# Fitting a nanobody to a nucleotidyltransferase domain

The surface covered by this nanobody had a hydrophobic helical patch, a neighbouring strand with backbone available for hydrogen bonding, and a scattering of charged side chains. It belonged to a polymerase beta nucleotidyltransferase domain-containing protein from Campylobacterota.

Target sequence: MINKNIIIQELKNIKPLYEKEGIILVGLFGSYAQDKQHQFSDIDIAYKMDYKKFSQKYKDGFSKLLRIDAIKNELTDRFKTRVDLVPDENKKLFDRLLYV

Starting nanobody: EVQLVESGGGVVQPGRSLRLSCAASGFTSDNYIDHWVRQAPGKGLEWIGNIDSGGTINYNPSLKSLVTISRDDSTNTLYLQMNSLRAEDTAIYYCARAGEYYDDDDPYESYSLYWGKGTLVTVSS

Predicted starting complex, target first:
């Protein structure tokens, strides 16, 4: 059964790959971070976008939307569990954020 | 909590009109762009259009004659008016908000992108 320790380790492993395009994986929050997950819980991941770096390849708003959705799907496939990507706009909104 | 909540979906007959709503709450940025996007069964995401915080609207050229985007700033609610609906307009409709923000601990420019959960529109006779 996948747990927060497995998720964090895998996020650390893949973090440099997304950083190359300007997407910084920040951490895990939500039910998985609190060991309160159930069979249908989403894996909640906070991220930050380096706007200048990401915009080098994804120049308009829709292309950015598409790339973020694609990353969500890549992570969902990797963890075999639905992933939710949430911007790290206000860290106070994240309860029990586990940093990667 | 930052949220985008779509509503107004349902089953409608071909040729009818439908207005979707997207209520935004918890956002602090005043520099943002709101998008409407849809996904038909078995297909990829299709951009419908956007409206920025200054009121400038852009549409997908293939949908421009069928849709109208608006926003009520007093209620922070985004609208999508759809006319002359067809079976191929059956889809989950999403709103999304994109914007710049500042992290007090990191002065570099950051960019947020939030998706709503979606509202289903089924066009069926």

Residues are numbered sequentially along each chain, not by an antibody scheme. All structures and binding outcomes here were computed, and none was measured in an experiment.

At the start, the nanobody's framework residues Val37, Leu45, Trp47 and Trp115 covered the target's helix around Phe62, Leu65 and Leu66. CDR3, the longest of its three binding loops, reached across the target's Tyr47 to Tyr51 stretch and over to Pro87 and Glu89. Each design was built from, and compared with, the best sequence so far, called the current lead.

## Design 1

The nanobody with T28S, D106G and Y111V was predicted to bind less avidly than the starting sequence. In CDR3, glycine removed Asp106's salt bridge to target Lys48, and valine replaced a ring that had rested on target Met49, Tyr51 and Lys64. Thr28 in CDR1 had only grazed the target. No reliable pose emerged to show which change mattered.

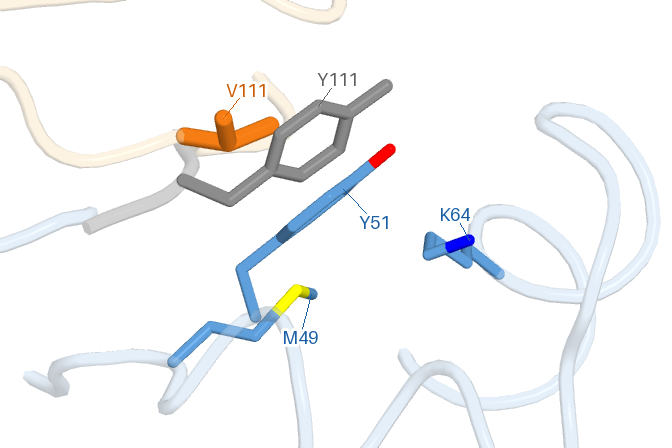
Y111V overlaid on the earlier pose, with the old side chain gray, the new one orange, and target Met49, Tyr51 and Lys64 blue. Throughout, dashed lines are the polar contacts of just the one model drawn; only those that persist from model to model count as bonds in the text.

## Design 2

The computed outcome of P107G, E109A and S110A for target engagement was essentially no change. Within CDR3, position 107 had no stable contact before or after, and position 110 stayed marginal. Ala109 only brushed target Met49 and Tyr51, whereas the glutamate had packed against Tyr51. These side chains appeared dispensable, and the current lead stayed.

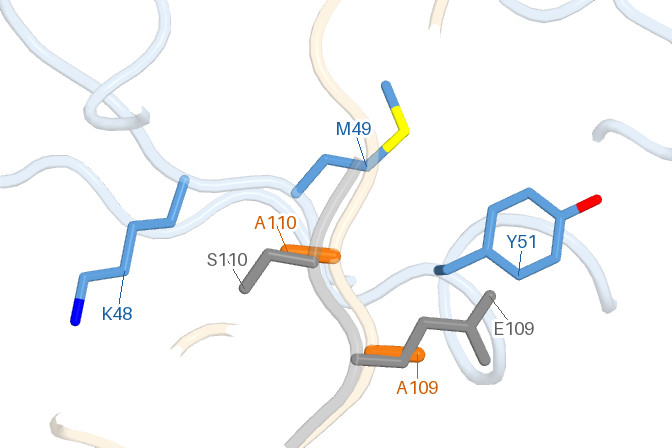
E109A and S110A beside target Lys48, Met49 and Tyr51.

## Design 3

Predicted binding after S29F, G54D, G99F and S112F deteriorated. The mutations spanned all three loops, but only Ser112 in CDR3 had been firmly engaged, sitting against target Pro87 and hydrogen bonding to Glu89. Phenylalanine could not make that bond and may have been too bulky, although the complex was too uncertain to confirm crowding.

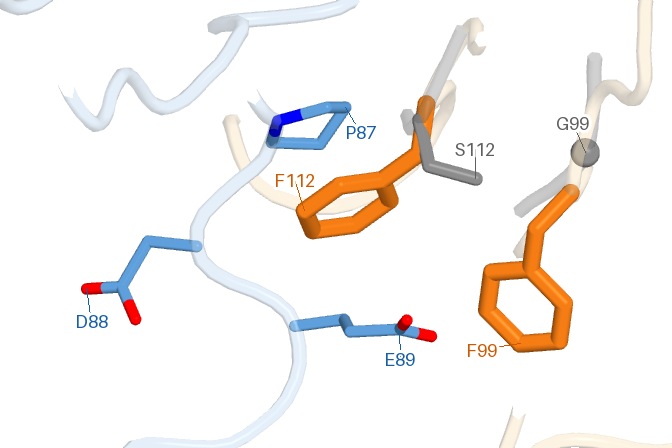
S112F and G99F with target Pro87, Asp88 and Glu89.

## Design 4

With A96M, E109T and S110E, the nanobody was expected to bind less tightly than the current lead. Ala96, at the base of CDR3, had touched target Leu65, where methionine may have lacked room. The other mutations moved a negative charge one place along the loop, away from the position contacting target Tyr51. Without a dependable pose, the cause remained open.

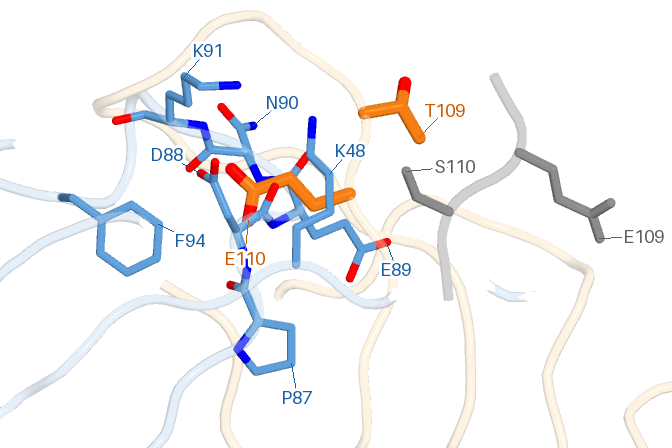
S110E and E109T overlaid on the earlier pose, with target residues including Lys48, Glu89 and Lys91.

## Design 5

The modelled result of S29G, Y101D, S112D and L113V was a loss of engagement. In CDR3, Tyr101 and Ser112 had both contacted the target's acidic Asp88 and Glu89 loop, so aspartates there plausibly met repulsion. Valine also shortened the side chain that had reached target Lys64, Leu65 and Ile68. The nanobody could not be placed reliably.

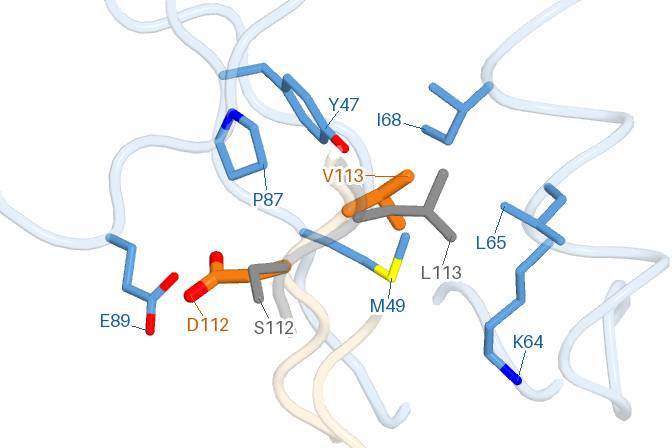
L113V and S112D overlaid on the earlier pose, near target Leu65, Ile68, Pro87 and Glu89.

## Design 6

After D103W, Y111A and Y114F, predicted binding weakened. Each mutation took something from CDR3: Asp103's salt bridges to target Lys48 and Lys91, Tyr111's ring against target Met49 and Tyr51, and Tyr114's hydroxyl, its likely link to target Glu89. No clear pose remained, and any of these could have been responsible.

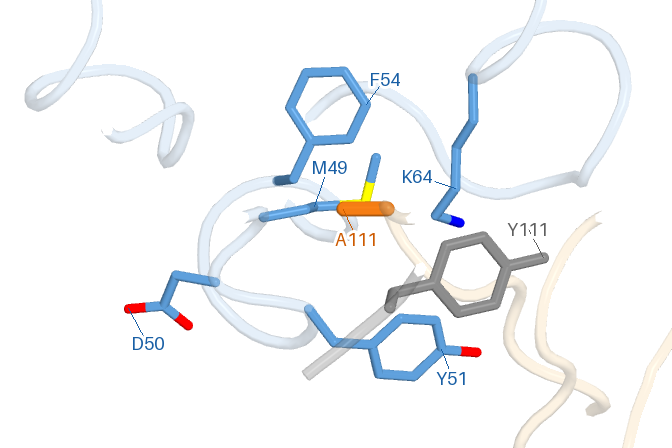
Y111A overlaid on the earlier pose, among target Met49, Tyr51, Phe54 and Lys64.

## Design 7

The nanobody carrying E100V, Y101E, Y111L and S112V was predicted to hold the target less well. Its Glu101 brought a negative charge to a position facing target Asp88 and Glu89, while Leu111 offered no flat ring to target Met49 and Tyr51. Both were plausible costs, but the new arrangement was unresolved.

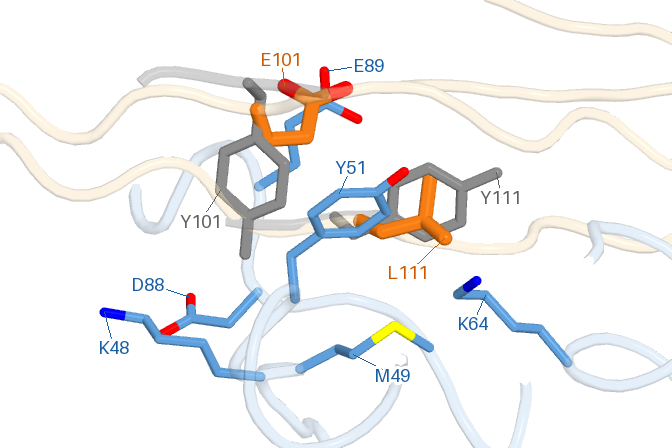
Y111L and Y101E overlaid on the earlier pose, with target Met49, Tyr51, Asp88 and Glu89.

## Design 8

The predicted outcome of D52N, E109Y and L113I was a large improvement in engagement. In CDR3, Tyr109 traded the glutamate's contact with target Tyr51 for broader packing across Ile24, Lys48, Met49 and Asp50. The nanobody's Ile113 kept the leucine's backbone hydrogen bond to target Tyr47 and its helix contacts, and added Met49. Framework Trp115 gained a hydrogen bond to the backbone of target Leu65.

Position 52 in CDR2 made no lasting contact in either form, so better CDR3 packing was the likelier explanation, though no mutation was tested alone. All three were carried forward in the new current lead.

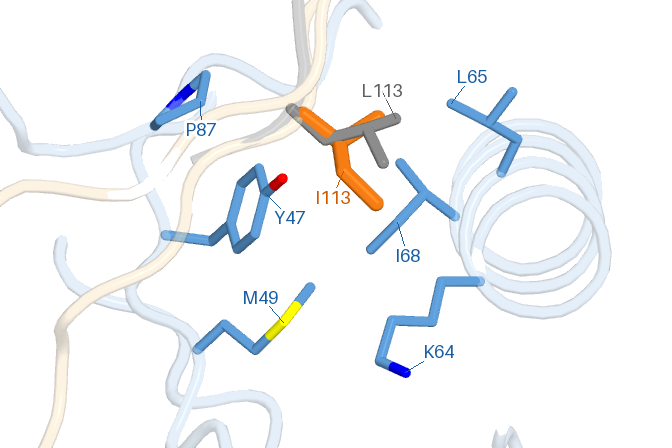
L113I surrounded by target Tyr47, Met49, Lys64, Leu65 and Ile68.

## Design 9

Modelled binding after Y101D, Y109I and Y114N deteriorated sharply. CDR3 lost the ring spread over target Ile24 and Lys48 to Asp50, along with both tyrosines contacting target Glu89. The new aspartate may also have repelled that glutamate. No convincing complex was found.

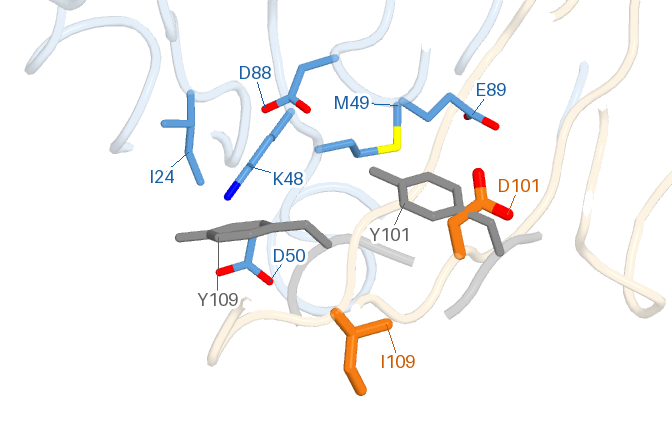
Y109I and Y101D with target Ile24, Lys48, Asp88 and Glu89.

## Design 10

With A98Q, D106T, Y108T and Y109R, the nanobody was expected to bind far less avidly than the current lead. Its CDR3 gave up the salt bridge from Asp106 to target Lys48 and put arginine where Tyr109 had lain against the same lysine. Attraction may have turned into repulsion, but there was no trustworthy pose to check.

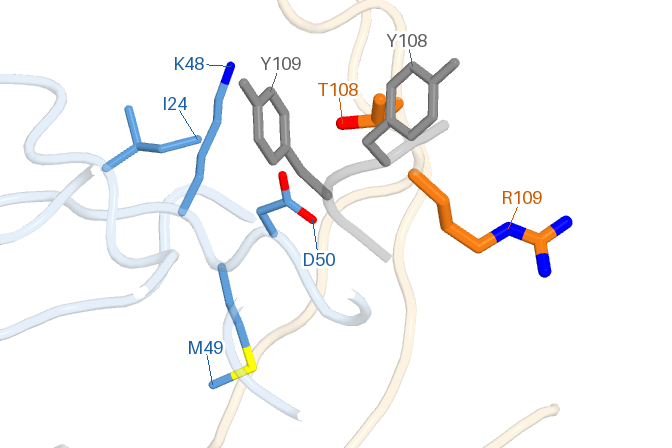
Y109R and Y108T beside target Ile24, Lys48, Met49 and Asp50.

## Design 11

The computed effect of S29V, Y101N, Y109L and Y114F was a large loss of engagement. The nanobody's Tyr101 had packed against target Glu89, and its Tyr114 had hydrogen bonded to it. Removing one's ring and the other's hydroxyl may have loosened that grip. The pose was uncertain, leaving the roles of positions 29 and 109 unclear.

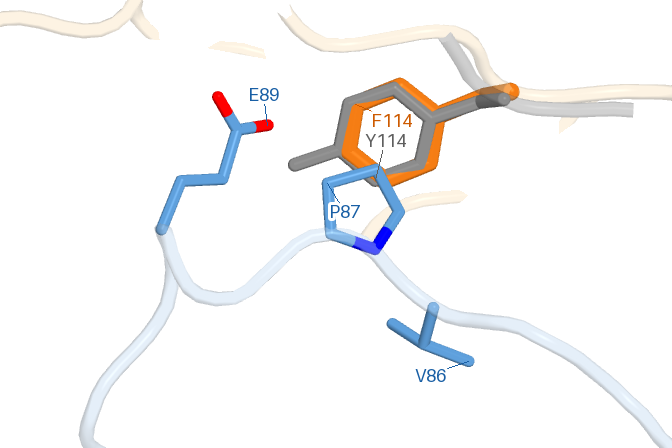
Y114F next to target Val86, Pro87 and Glu89.

## Design 12

Predicted binding fell steeply after S29R, H35V and I113D. His35 in CDR1 and Ile113 in CDR3 had both leaned on target Leu65, with the isoleucine also reaching Met49 and Ile68. Burying aspartate among such hydrophobic neighbours is costly, which offered a likely explanation, although no reliable structure supported it.

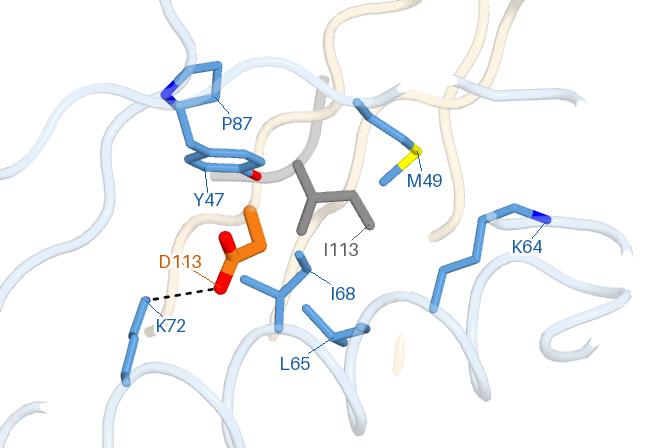
I113D amid target Tyr47, Met49, Leu65 and Ile68.

## Design 13

The nanobody with Y108I, Y109E and I113A was predicted to bind about as avidly as the current lead. Its Ala113 lost most of the isoleucine's packing but still touched target Ile68 and kept the backbone bond to Tyr47. Elsewhere in CDR3, Ile108 settled against target Asp50, while Glu109 and Tyr111 paired backbone to backbone with target Tyr51 and Met49, respectively. These bonds may have offset the lost packing. The mutations were not kept.

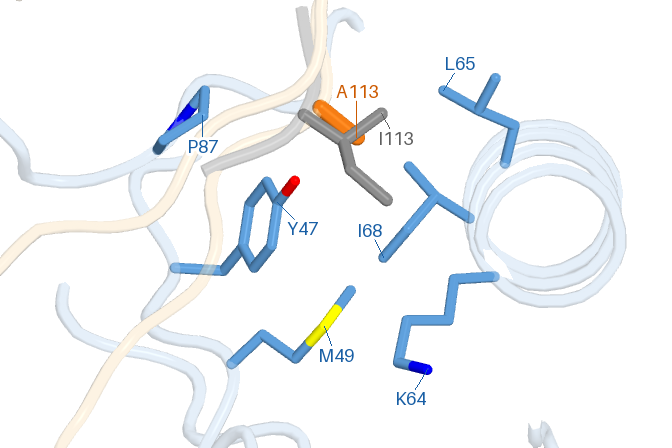
I113A with target Tyr47, Met49, Leu65 and Ile68.

## Design 14

The modelled outcome of Y101W, Y108F, Y111F and Y114K was a heavy loss of engagement. Three of these CDR3 positions stayed aromatic, but lysine replaced the ring lying on target Pro87. A positive charge near target Glu89 might have seemed attractive, yet no credible pose formed, and the individual effects could not be separated.

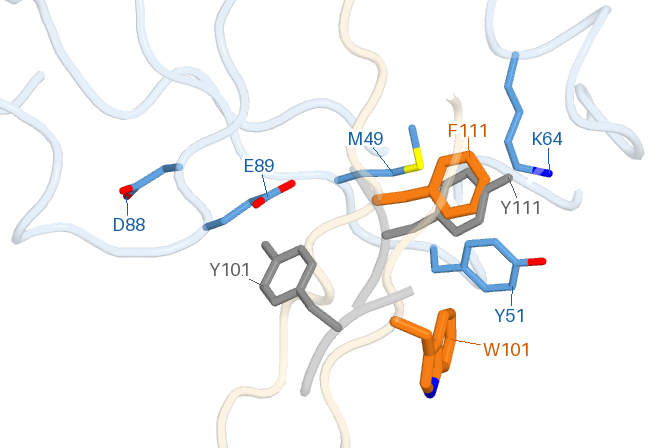
Y111F and Y101W near target Met49, Tyr51, Asp88 and Glu89.

## Design 15

Computed binding after Y101N, Y108I, Y109T and Y114R deteriorated greatly. CDR3 had tolerated losing its tyrosines at 108 and 109 in design 13, so suspicion fell more on Tyr101 and Tyr114, which had covered target Glu89 and Pro87. With the pose unresolved, the new threonine could not be excluded either.

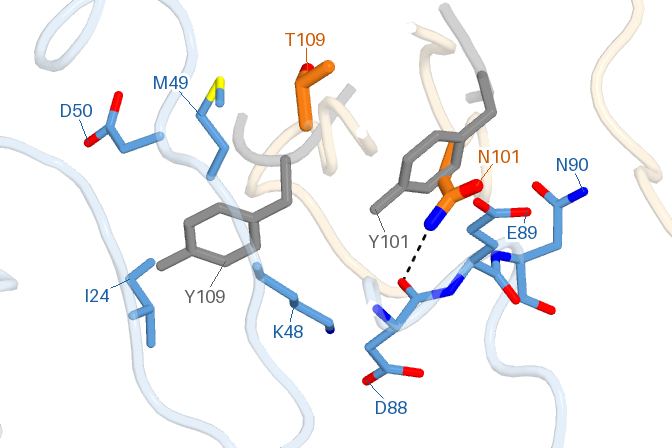
Y109T and Y101N with target Ile24, Lys48, Asp50 and Glu89.

## Design 16

With S29F, E100V, Y109L and S112A, the nanobody was predicted to bind more avidly than the current lead. In CDR1, Phe29 packed against target Glu89, which serine had only skimmed, and neighbouring Thr28 gained a hydrogen bond to it. In CDR3, Ala112 gave up the serine's bond to that glutamate but nestled against it and target Pro87.

The nanobody's Val100 reached target Tyr51, where glutamate had made no steady contact, and its Leu109 exchanged the tyrosine's broad packing for a backbone pairing with Tyr51. Together, the gains apparently outweighed the losses, which included framework Trp115's hydrogen bond. All four mutations entered the current lead.

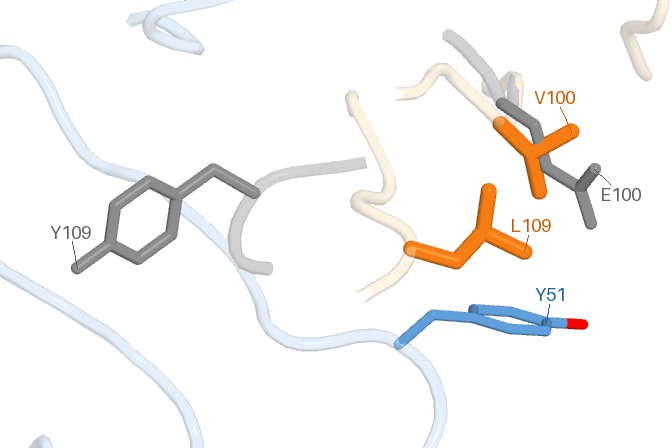
Y109L and E100V around target Tyr51, with the old nanobody overlaid on the new pose.

## Design 17

The predicted result of G26V, F29L, Y108V and Y114F was a large loss of engagement. The nanobody shed Phe29's ring and Tyr114's hydroxyl at target Glu89, as well as Tyr108's ring at target Asp50. Replacing Gly26 could also have strained CDR1. No firm pose distinguished these possibilities.

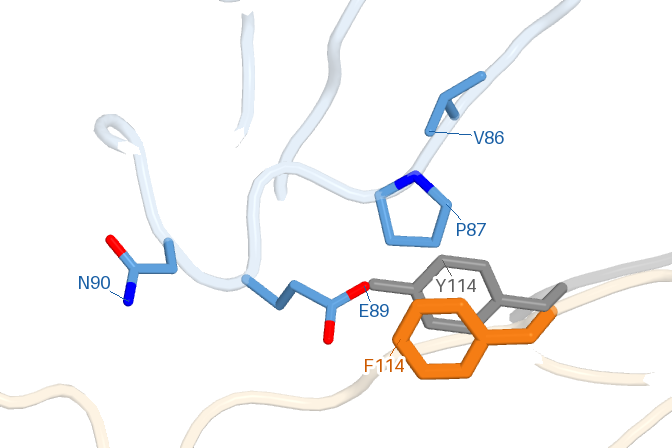
Y114F beside target Val86, Pro87, Glu89 and Asn90.

## Design 18

Modelled binding after Y101N, I113N and Y114M dropped sharply. In CDR3, polar asparagine replaced the isoleucine facing target Leu65 and Ile68. Gone too were the tyrosines hydrogen bonded to the backbone of target Asp88 and to Glu89. Both regions probably suffered, though the complex was poorly defined, and the current lead stood.

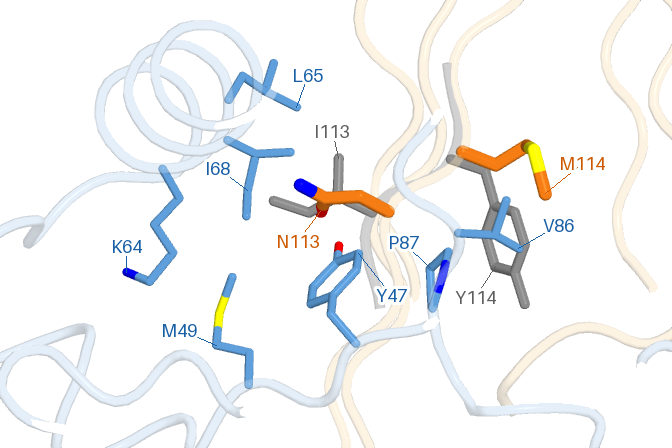
I113N and Y114M overlaid on the earlier pose, with target Tyr47, Leu65, Ile68 and Pro87.

## What the target wants from a binder

Design 16 was the best overall, with a confidently modelled interface and far better predicted binding than the start. It carried S29F, D52N, E100V, E109L, S112A and L113I.

Final nanobody: EVQLVESGGGVVQPGRSLRLSCAASGFTFDNYIDHWVRQAPGKGLEWIGNINSGGTINYNPSLKSLVTISRDDSTNTLYLQMNSLRAEDTAIYYCARAGVYYDDDDPYLSYAIYWGKGTLVTVSS

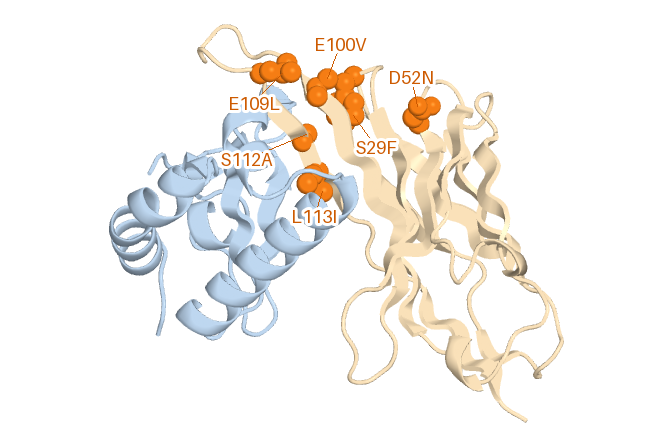
The final complex, with the target pale blue, the nanobody pale orange, and side chains differing from the start as orange spheres.

The predictions favored a hydrophobic framework face over target Phe62, Leu65 and Leu66, and a CDR3 whose backbone at 109, 111 and 113 bonded to target Tyr51, Met49 and Tyr47. Nanobody position 109 accepted quite different side chains. Position 113 suited nonpolar leucine, isoleucine or alanine, whereas aspartate, asparagine and even valine appeared only in losing designs.

Around target Pro87 and Glu89, the favored nanobody offered tyrosines at 101 and 114 for packing and hydrogen bonding, a small residue at 112, and support from Thr28 and Phe29. Its Tyr111 and Val100 covered target Tyr51, while its Asp103 and Asp106 supplied negative charge near target Lys48 and Lys91.

The predictions argued against acids facing the target's acidic loop, bulk at nanobody position 112 and polarity at 113. Every design that replaced the nanobody's Tyr101, Tyr111, Tyr114, Asp103 or Asp106 also fared worse. Because mutations always came in groups, that made these residues prudent to keep without proving any one essential.